Engineer: What surface does this nanobody cover?

Analyst: A mostly helical face of an XRE family transcriptional regulator from Pseudomonadota. All structures and outcomes here are computed, so any statement about binding is a prediction from a modelled interface.

Engineer: Both chains are numbered sequentially, without antibody numbering.

Target: MGEAMSDGKMVPPPEQVKATREAIQIVLGLKITAAQDWCAAALHTSRRSFQQWETGDRSMHPAFFELLKIKVALIEHT

Starting nanobody: DVQLVESGGGLVQPGGSLRLSCAASESSFSSYIWAWYRQGPGEQRELVAVIFASGRTNYADSVKGRFTISRDNAKNMVYLLMSNLRPEDTAVYYCNRLLGNPWGQGTQVTVSS

Backbone model:
């Protein structure tokens, strides 16, 4: 696993952002929009911003993607 | 380093069953969410099933009711029991932690009519 550092950190490709949201749908049993809301809330951002990162209309800062991965890793319990 | 060895794939007729196994060399195996993914020809890898440390499971809609994920924490093993297989289940199947790297070689499942 590479470390994200400063402005030169790797920007996640839109397809990787989308795949992560799809995994959250399955893990939490959510539909698309609810999973996007979950991701946006986890990152203290809006659903629209998260959707734009999924489509590639805007680049997702690597720090947000690292935080998302941490939040997903913390999902536990029955 | 995590090493993942998938096995149990093969050629099966529609409606058939297969049981996939995954041997994981992971020191904290019991604390992770484990998952099965699959990748069909020319497709992106997709998550199909997860199993939590608690034993709770969830599935992609396309496999729900037909696939069963299980784990054996004592043996560091993850399993996928696939029943009522369909041609669209044809793929290379991979196990991993929920957001893990690296990937194993996978095991090919082919469902042909």
């Amino acid at each position: 696993m590479g470390e994200a550092m400063s402005d030169g950190k790797m920007v996640p490709p839109p397809e990787q952002v989308k795949a992560t949201r799809e995994a959250i749908q399955i893990v939490l049993g959510l539909k698309i929009t609810a999973a996007q809301d979950w991701c946006a809330a986890a990152l203290h951002t809006s659903r629209r911003s998260f959707q734009q990162w999924e489509t590639g209309d805007r680049s997702m800062h690597p720090a947000f993607f690292e935080l998302l991965k941490i939040k997903v890793a913390l999902i536990e319990h029955t | 380093d995590v090493q993942l060895v998938e096995s149990g794939g093969g050629l099966v007729q529609p409606g058939g069953s297969l049981r996939l196994s995954c041997a994981a060399s992971e020191s904290s195996f019991s604390s992770y969410i484990w998952a099965w993914y699959r990748q069909g020809p020319g497709e992106q890898r997709e998550l199909v099933a997860v199993i939590f440390a608690s034993g709770r499971t969830n599935y992609a809609d396309s496999v729900k009711g037909r696939f069963t994920i299980s784990r054996d924490n004592a043996k560091n093993m993850v399993y996928l029991l696939m029943s009522n297989l369909r041609p669209e289940d044809t793929a290379v199947y991979y196990c991993n932690r929920l957001l893990g790297n690296p990937w194993g070689q996978g095991t090919q499942v082919t469902v042909s009519s």

The first trial is F52R. The binder's F52, in CDR2, rests against target V27, I75 and E76. What happens?

Analyst: Predicted affinity is higher, and this becomes the working design. R52 gives up V27 and I75 but forms a salt bridge with E76, which also gains a hydrogen bond from the binder's A53 backbone. Polar partners probably suit this acidic spot.

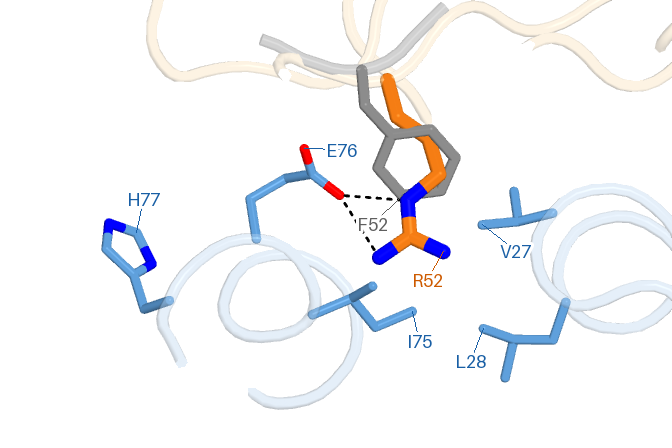
F52R near target V27, I75 and E76, with the old side chain gray, the new one orange and target residues blue. Throughout, dashed lines are the polar contacts of just the one model drawn; the description keeps to bonds found in a majority of the models.

Engineer: What about L99H in CDR3, where leucine touches target T20 and V72?

Analyst: The modelled interaction gets much weaker, with no reliable placement of the binder. A polar ring may fit poorly against those methyl groups.

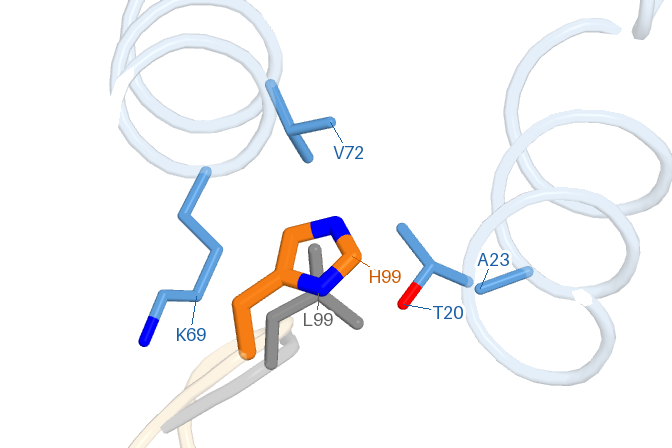
L99H overlaid near target T20, A23, K69 and V72.

Engineer: And I33R in CDR1? The isoleucine lies against target E76.

Analyst: That is expected to hurt badly, and no dependable pose emerges. Despite the acid nearby, arginine may be hard to accommodate beside the target's nonpolar V27 and I75.

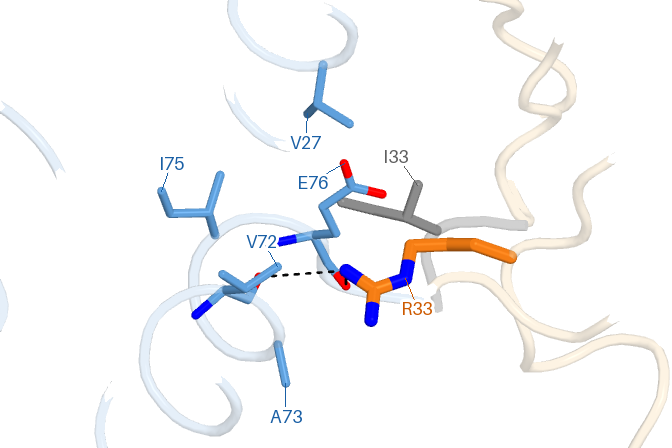
I33R near target V27, V72, I75 and E76.

Engineer: R52Q with L98E? R52 bridges to target E76, and CDR3's L98 touches V27.

Analyst: Predicted affinity is far lower, and the pose is uncertain. Losing the bridge or putting a charge against valine could each be responsible.

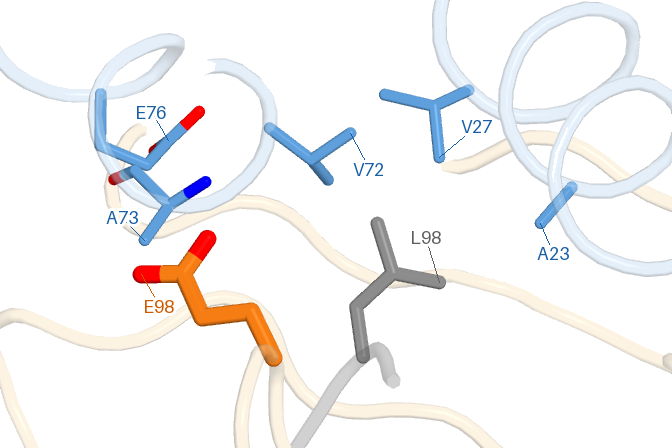
L98E overlaid near target A23, V27, V72 and E76.

Engineer: A53H with L99N? A53's backbone bonds to target E76, while L99 meets T20 and V72.

Analyst: This is expected to be a much weaker binder, with no convincing placement. Asparagine removes nonpolar surface and histidine may crowd CDR2, but their effects can't be separated.

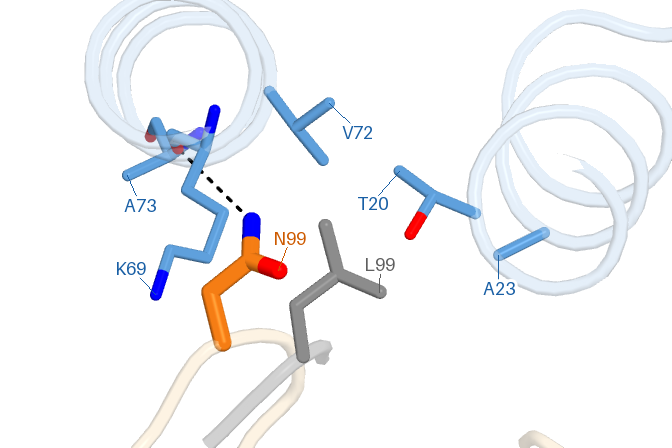
L99N near target T20, A23, K69 and V72.

Engineer: S54K with Y59Q? These CDR2 residues only graze target E76 and I26, respectively.

Analyst: The pair is expected to help, and both enter the working design. The new side chains remain peripheral, though A53 now packs against E76. The contacts don't clearly explain the gain.

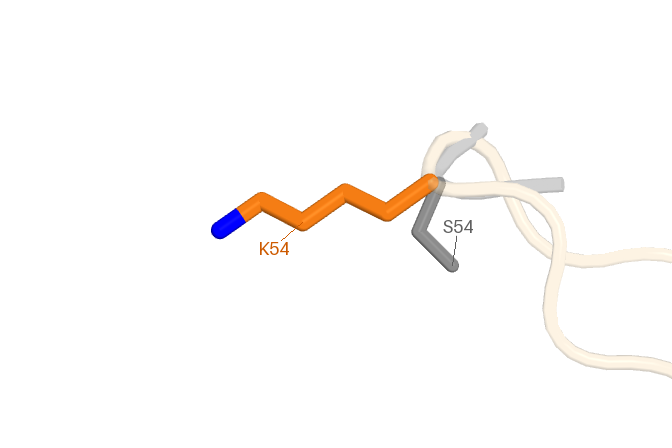
S54K, with no target residue close enough to be drawn.

Engineer: L99G alone? The leucine now rests on target V72.

Analyst: Predicted affinity is much lower, and the binder finds no clear position. Glycine removes the nonpolar side chain and may also loosen the loop.

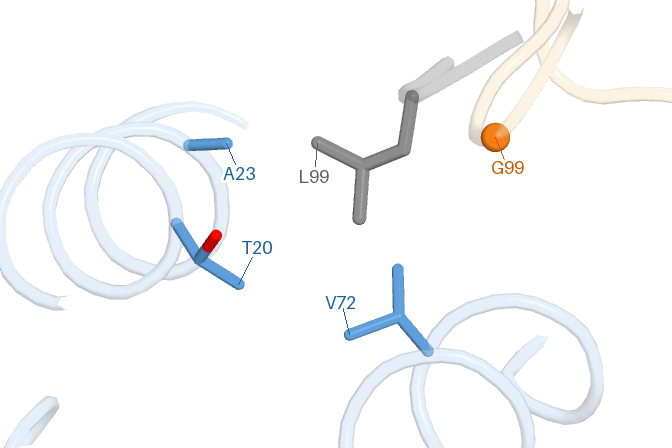
L99G overlaid near target T20, A23 and V72.

Engineer: Suppose I33M accompanies L99G. I33 touches target I75 and E76, and L99 touches V72.

Analyst: The modelled interaction gets far weaker, without a trustworthy pose. L99G does that alone, so we learn little about methionine.

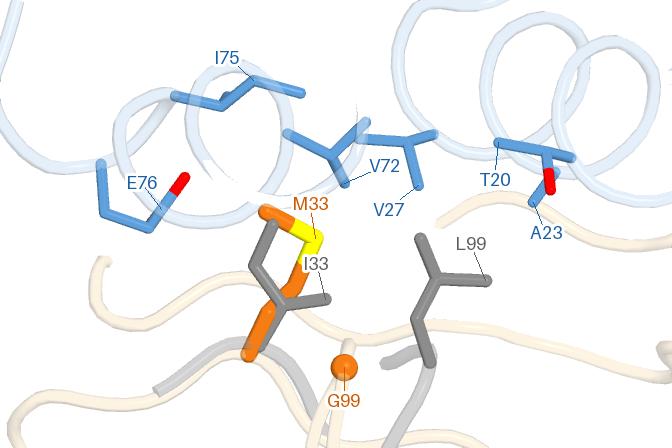
I33M and L99G overlaid near target T20, V27, V72, I75 and E76.

Engineer: L99G with N101E? L99 meets target V72, while CDR3's N101 has no stable contact.

Analyst: These are expected to hurt greatly. Neither new residue holds a contact, so glutamate apparently offers nothing to replace the leucine.

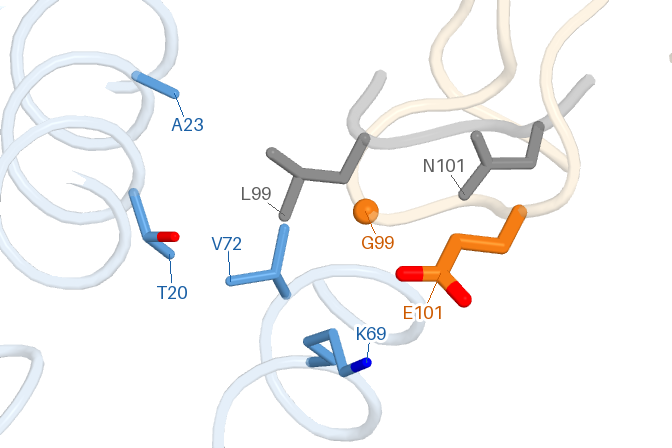
L99G and N101E near target T20, K69 and V72.

Engineer: Q59Y with L99G? Q59 brushes target I26, and L99 sits on V72.

Analyst: Again a much weaker binder is expected, with its placement unresolved. Restoring tyrosine doesn't appear to offset the missing leucine.

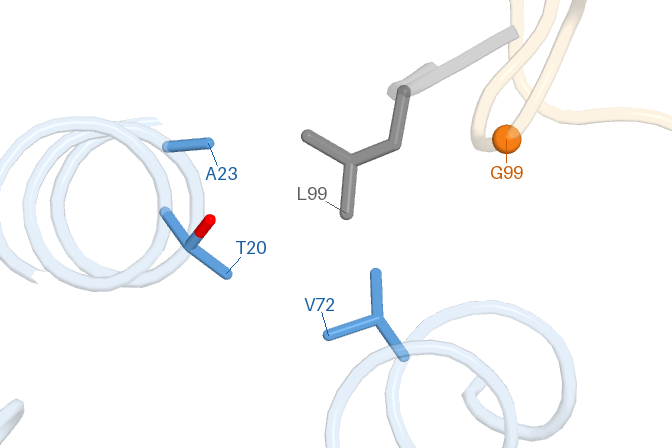
L99G overlaid near target T20, A23 and V72.

Engineer: A53S with Q59Y? A53 packs and hydrogen-bonds with target E76, and Q59 skims I26.

Analyst: Predicted affinity is about the same, so neither is kept. Serine retains the backbone bond and adds another to E76, tyrosine stays marginal, and L99 gains T20. The new bond may merely replace one to water.

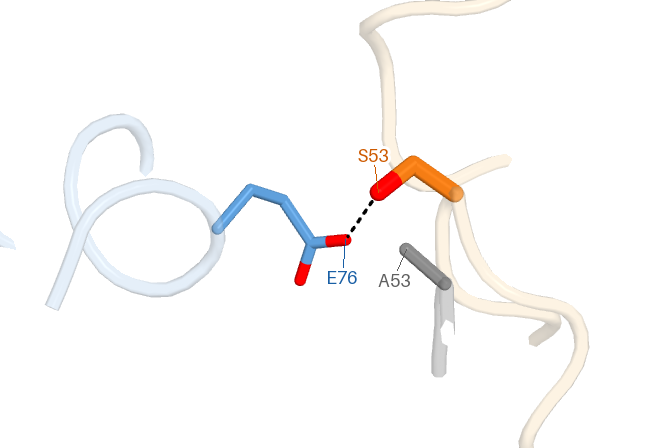
A53S beside target E76.

Engineer: I33M with L98P? I33 contacts target I75 and E76, and L98 contacts V27 and V72.

Analyst: The modelled interaction gets much stronger, making this the working design. The binder shifts. M33 keeps both contacts, reaches A23 and bonds to E76 through its backbone, while P98 rests on T20 and V72. The binder's S31 and Y37 gain hydrogen bonds to H77 and A19, and Y32 meets E76.

The R52 salt bridge, A53's earlier bond to E76 and V50's contact with V27 are lost. Flexible methionine and loop-stiffening proline may permit a better overall fit, but neither earns the credit alone.

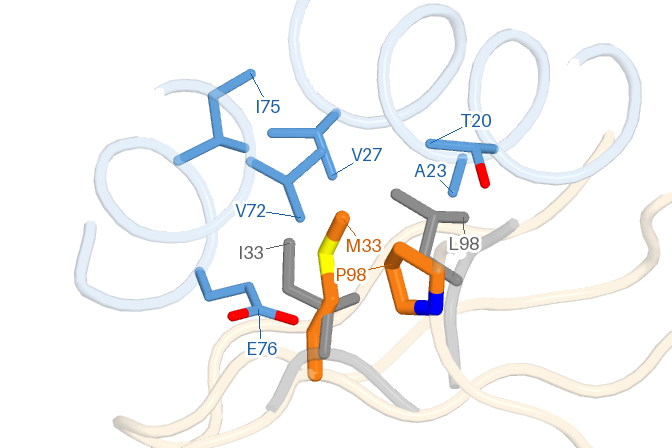
I33M and L98P near target T20, A23, V72, I75 and E76, with the old binder laid onto the new pose.

Engineer: G100R in CDR3? The glycine's backbone bonds to target Q16.

Analyst: The modelled interaction is essentially unchanged, and glycine stays. Arginine makes the same backbone bond, so its side chain seems to add little.

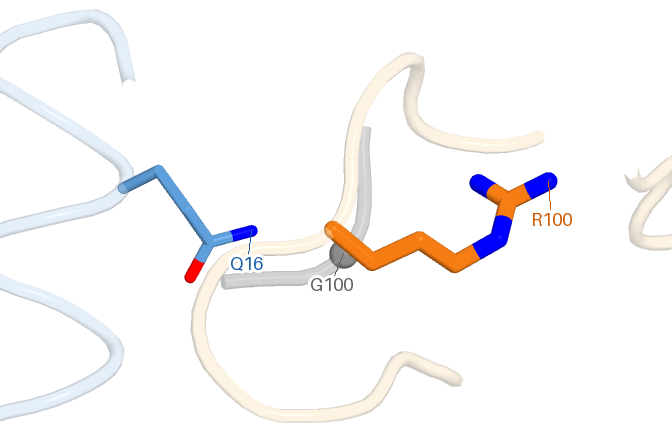
G100R beside target Q16.

Engineer: L99K with G100S? L99 now nestles among target P12, T20, F65, L68 and K69, with a backbone bond to T20. G100 bonds to Q16.

Analyst: Predicted affinity is lower. K99 bonds to Q16 and K69 and packs on K69 and V72, but leaves the rest of that pocket, while S100 scarcely reaches Q16. The lost nonpolar packing probably outweighs gains elsewhere, including a salt bridge from binder R97 to E76.

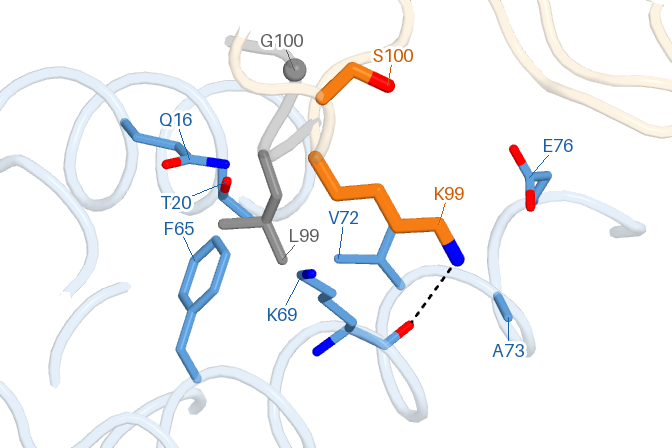
L99K and G100S near target Q16, T20, F65, K69 and V72.

Engineer: S31K with R52Y? S31's backbone bonds to target H77. R52 lies along V27, E76 and T78, hydrogen-bonding to T78.

Analyst: The pair is expected to hurt. The pose moves, K31 has no lasting contact, Y52 only bonds to V27's backbone, and binder Y37 loses A19. Releasing the target's C-terminal end is a plausible cause.

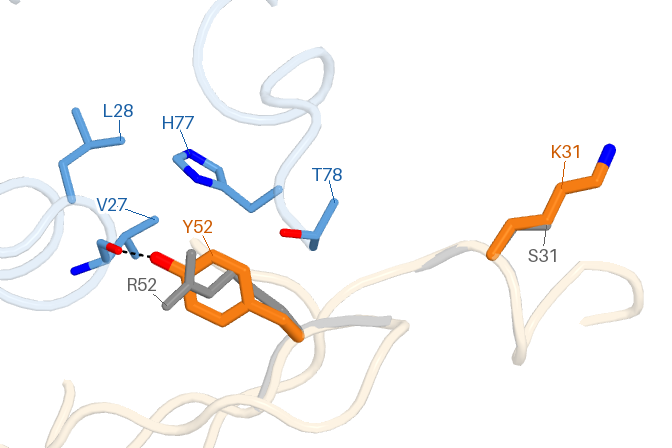
S31K and R52Y near target V27, H77 and T78, with the old binder laid onto the new pose.

Engineer: R52K with N101S? R52 has those same contacts, and N101 touches target P13.

Analyst: A far weaker binder is expected. K52 keeps V27 and E76 but loses T78, and S101 trades P13 for a backbone bond to Q16. Binder Y32 also loses E76. Charge alone may not replace arginine's reach, though either mutation could be responsible.

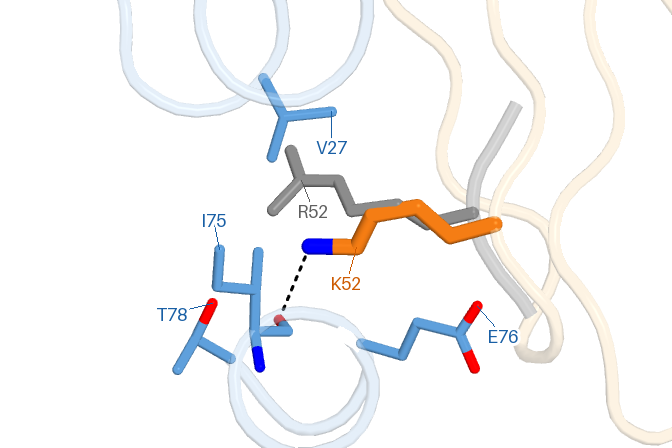
R52K near target V27, E76 and T78.

Engineer: R52L with P98F? R52 spans target V27, E76 and T78, and P98 touches T20 and V72.

Analyst: The modelled interaction gets much weaker. In a shifted pose, L52 touches only E76, and F98 meets A23, V27 and V72. CDR1 loses contacts with A23, E76 and H77, perhaps because the bulky ring displaces the binder or arginine no longer steadies it.

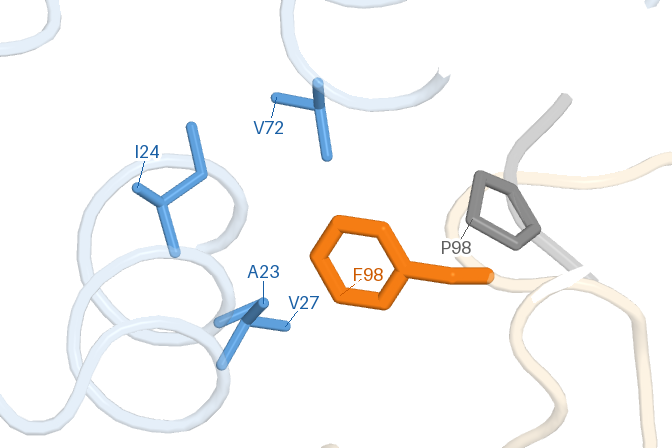
P98F near target A23, V27 and V72, with the old binder laid onto the new pose.

Engineer: Which design is best overall?

Analyst: The one carrying I33M, F52R, S54K, Y59Q and L98P. Its predicted affinity is far higher than at the start, and its interface is modelled with confidence.

Final nanobody: DVQLVESGGGLVQPGGSLRLSCAASESSFSSYMWAWYRQGPGEQRELVAVIRAKGRTNQADSVKGRFTISRDNAKNMVYLLMSNLRPEDTAVYYCNRPLGNPWGQGTQVTVSS

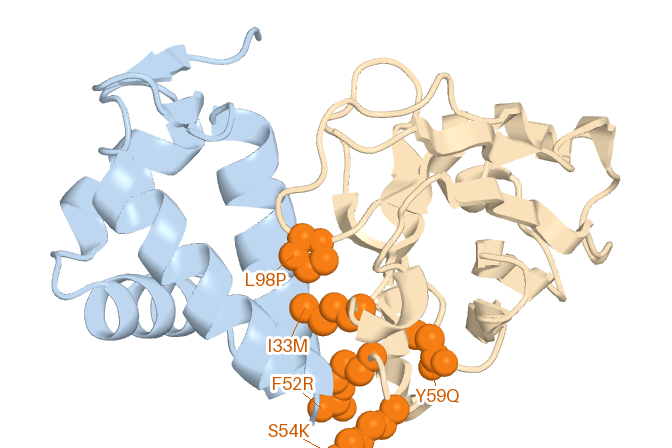
The final complex, with the target pale blue, the binder pale orange and the changed side chains as orange spheres.

Engineer: What does this target want from a binder?

Analyst: The predictions favor nonpolar side chains against its helices, above all leucine at binder position 99, in the pocket by target T20, F65 and L68. They favor M33 and P98 as a pair, covering T20, A23, V72 and I75, and a long hydrogen-bonding arginine at 52, reaching E76 and T78.

Backbone bonds from binder S31, M33, A53 and G100 line the edges. The framework also contributes, though no trial mutates it: R45 pairs with target E15, Y37 and W103 cover A19, and L47 meets I26.

The predictions argue against glycine or polar residues at 99 and arginine at 33. Replacing R52 in the later pose also looks risky, although every such trial includes a second mutation.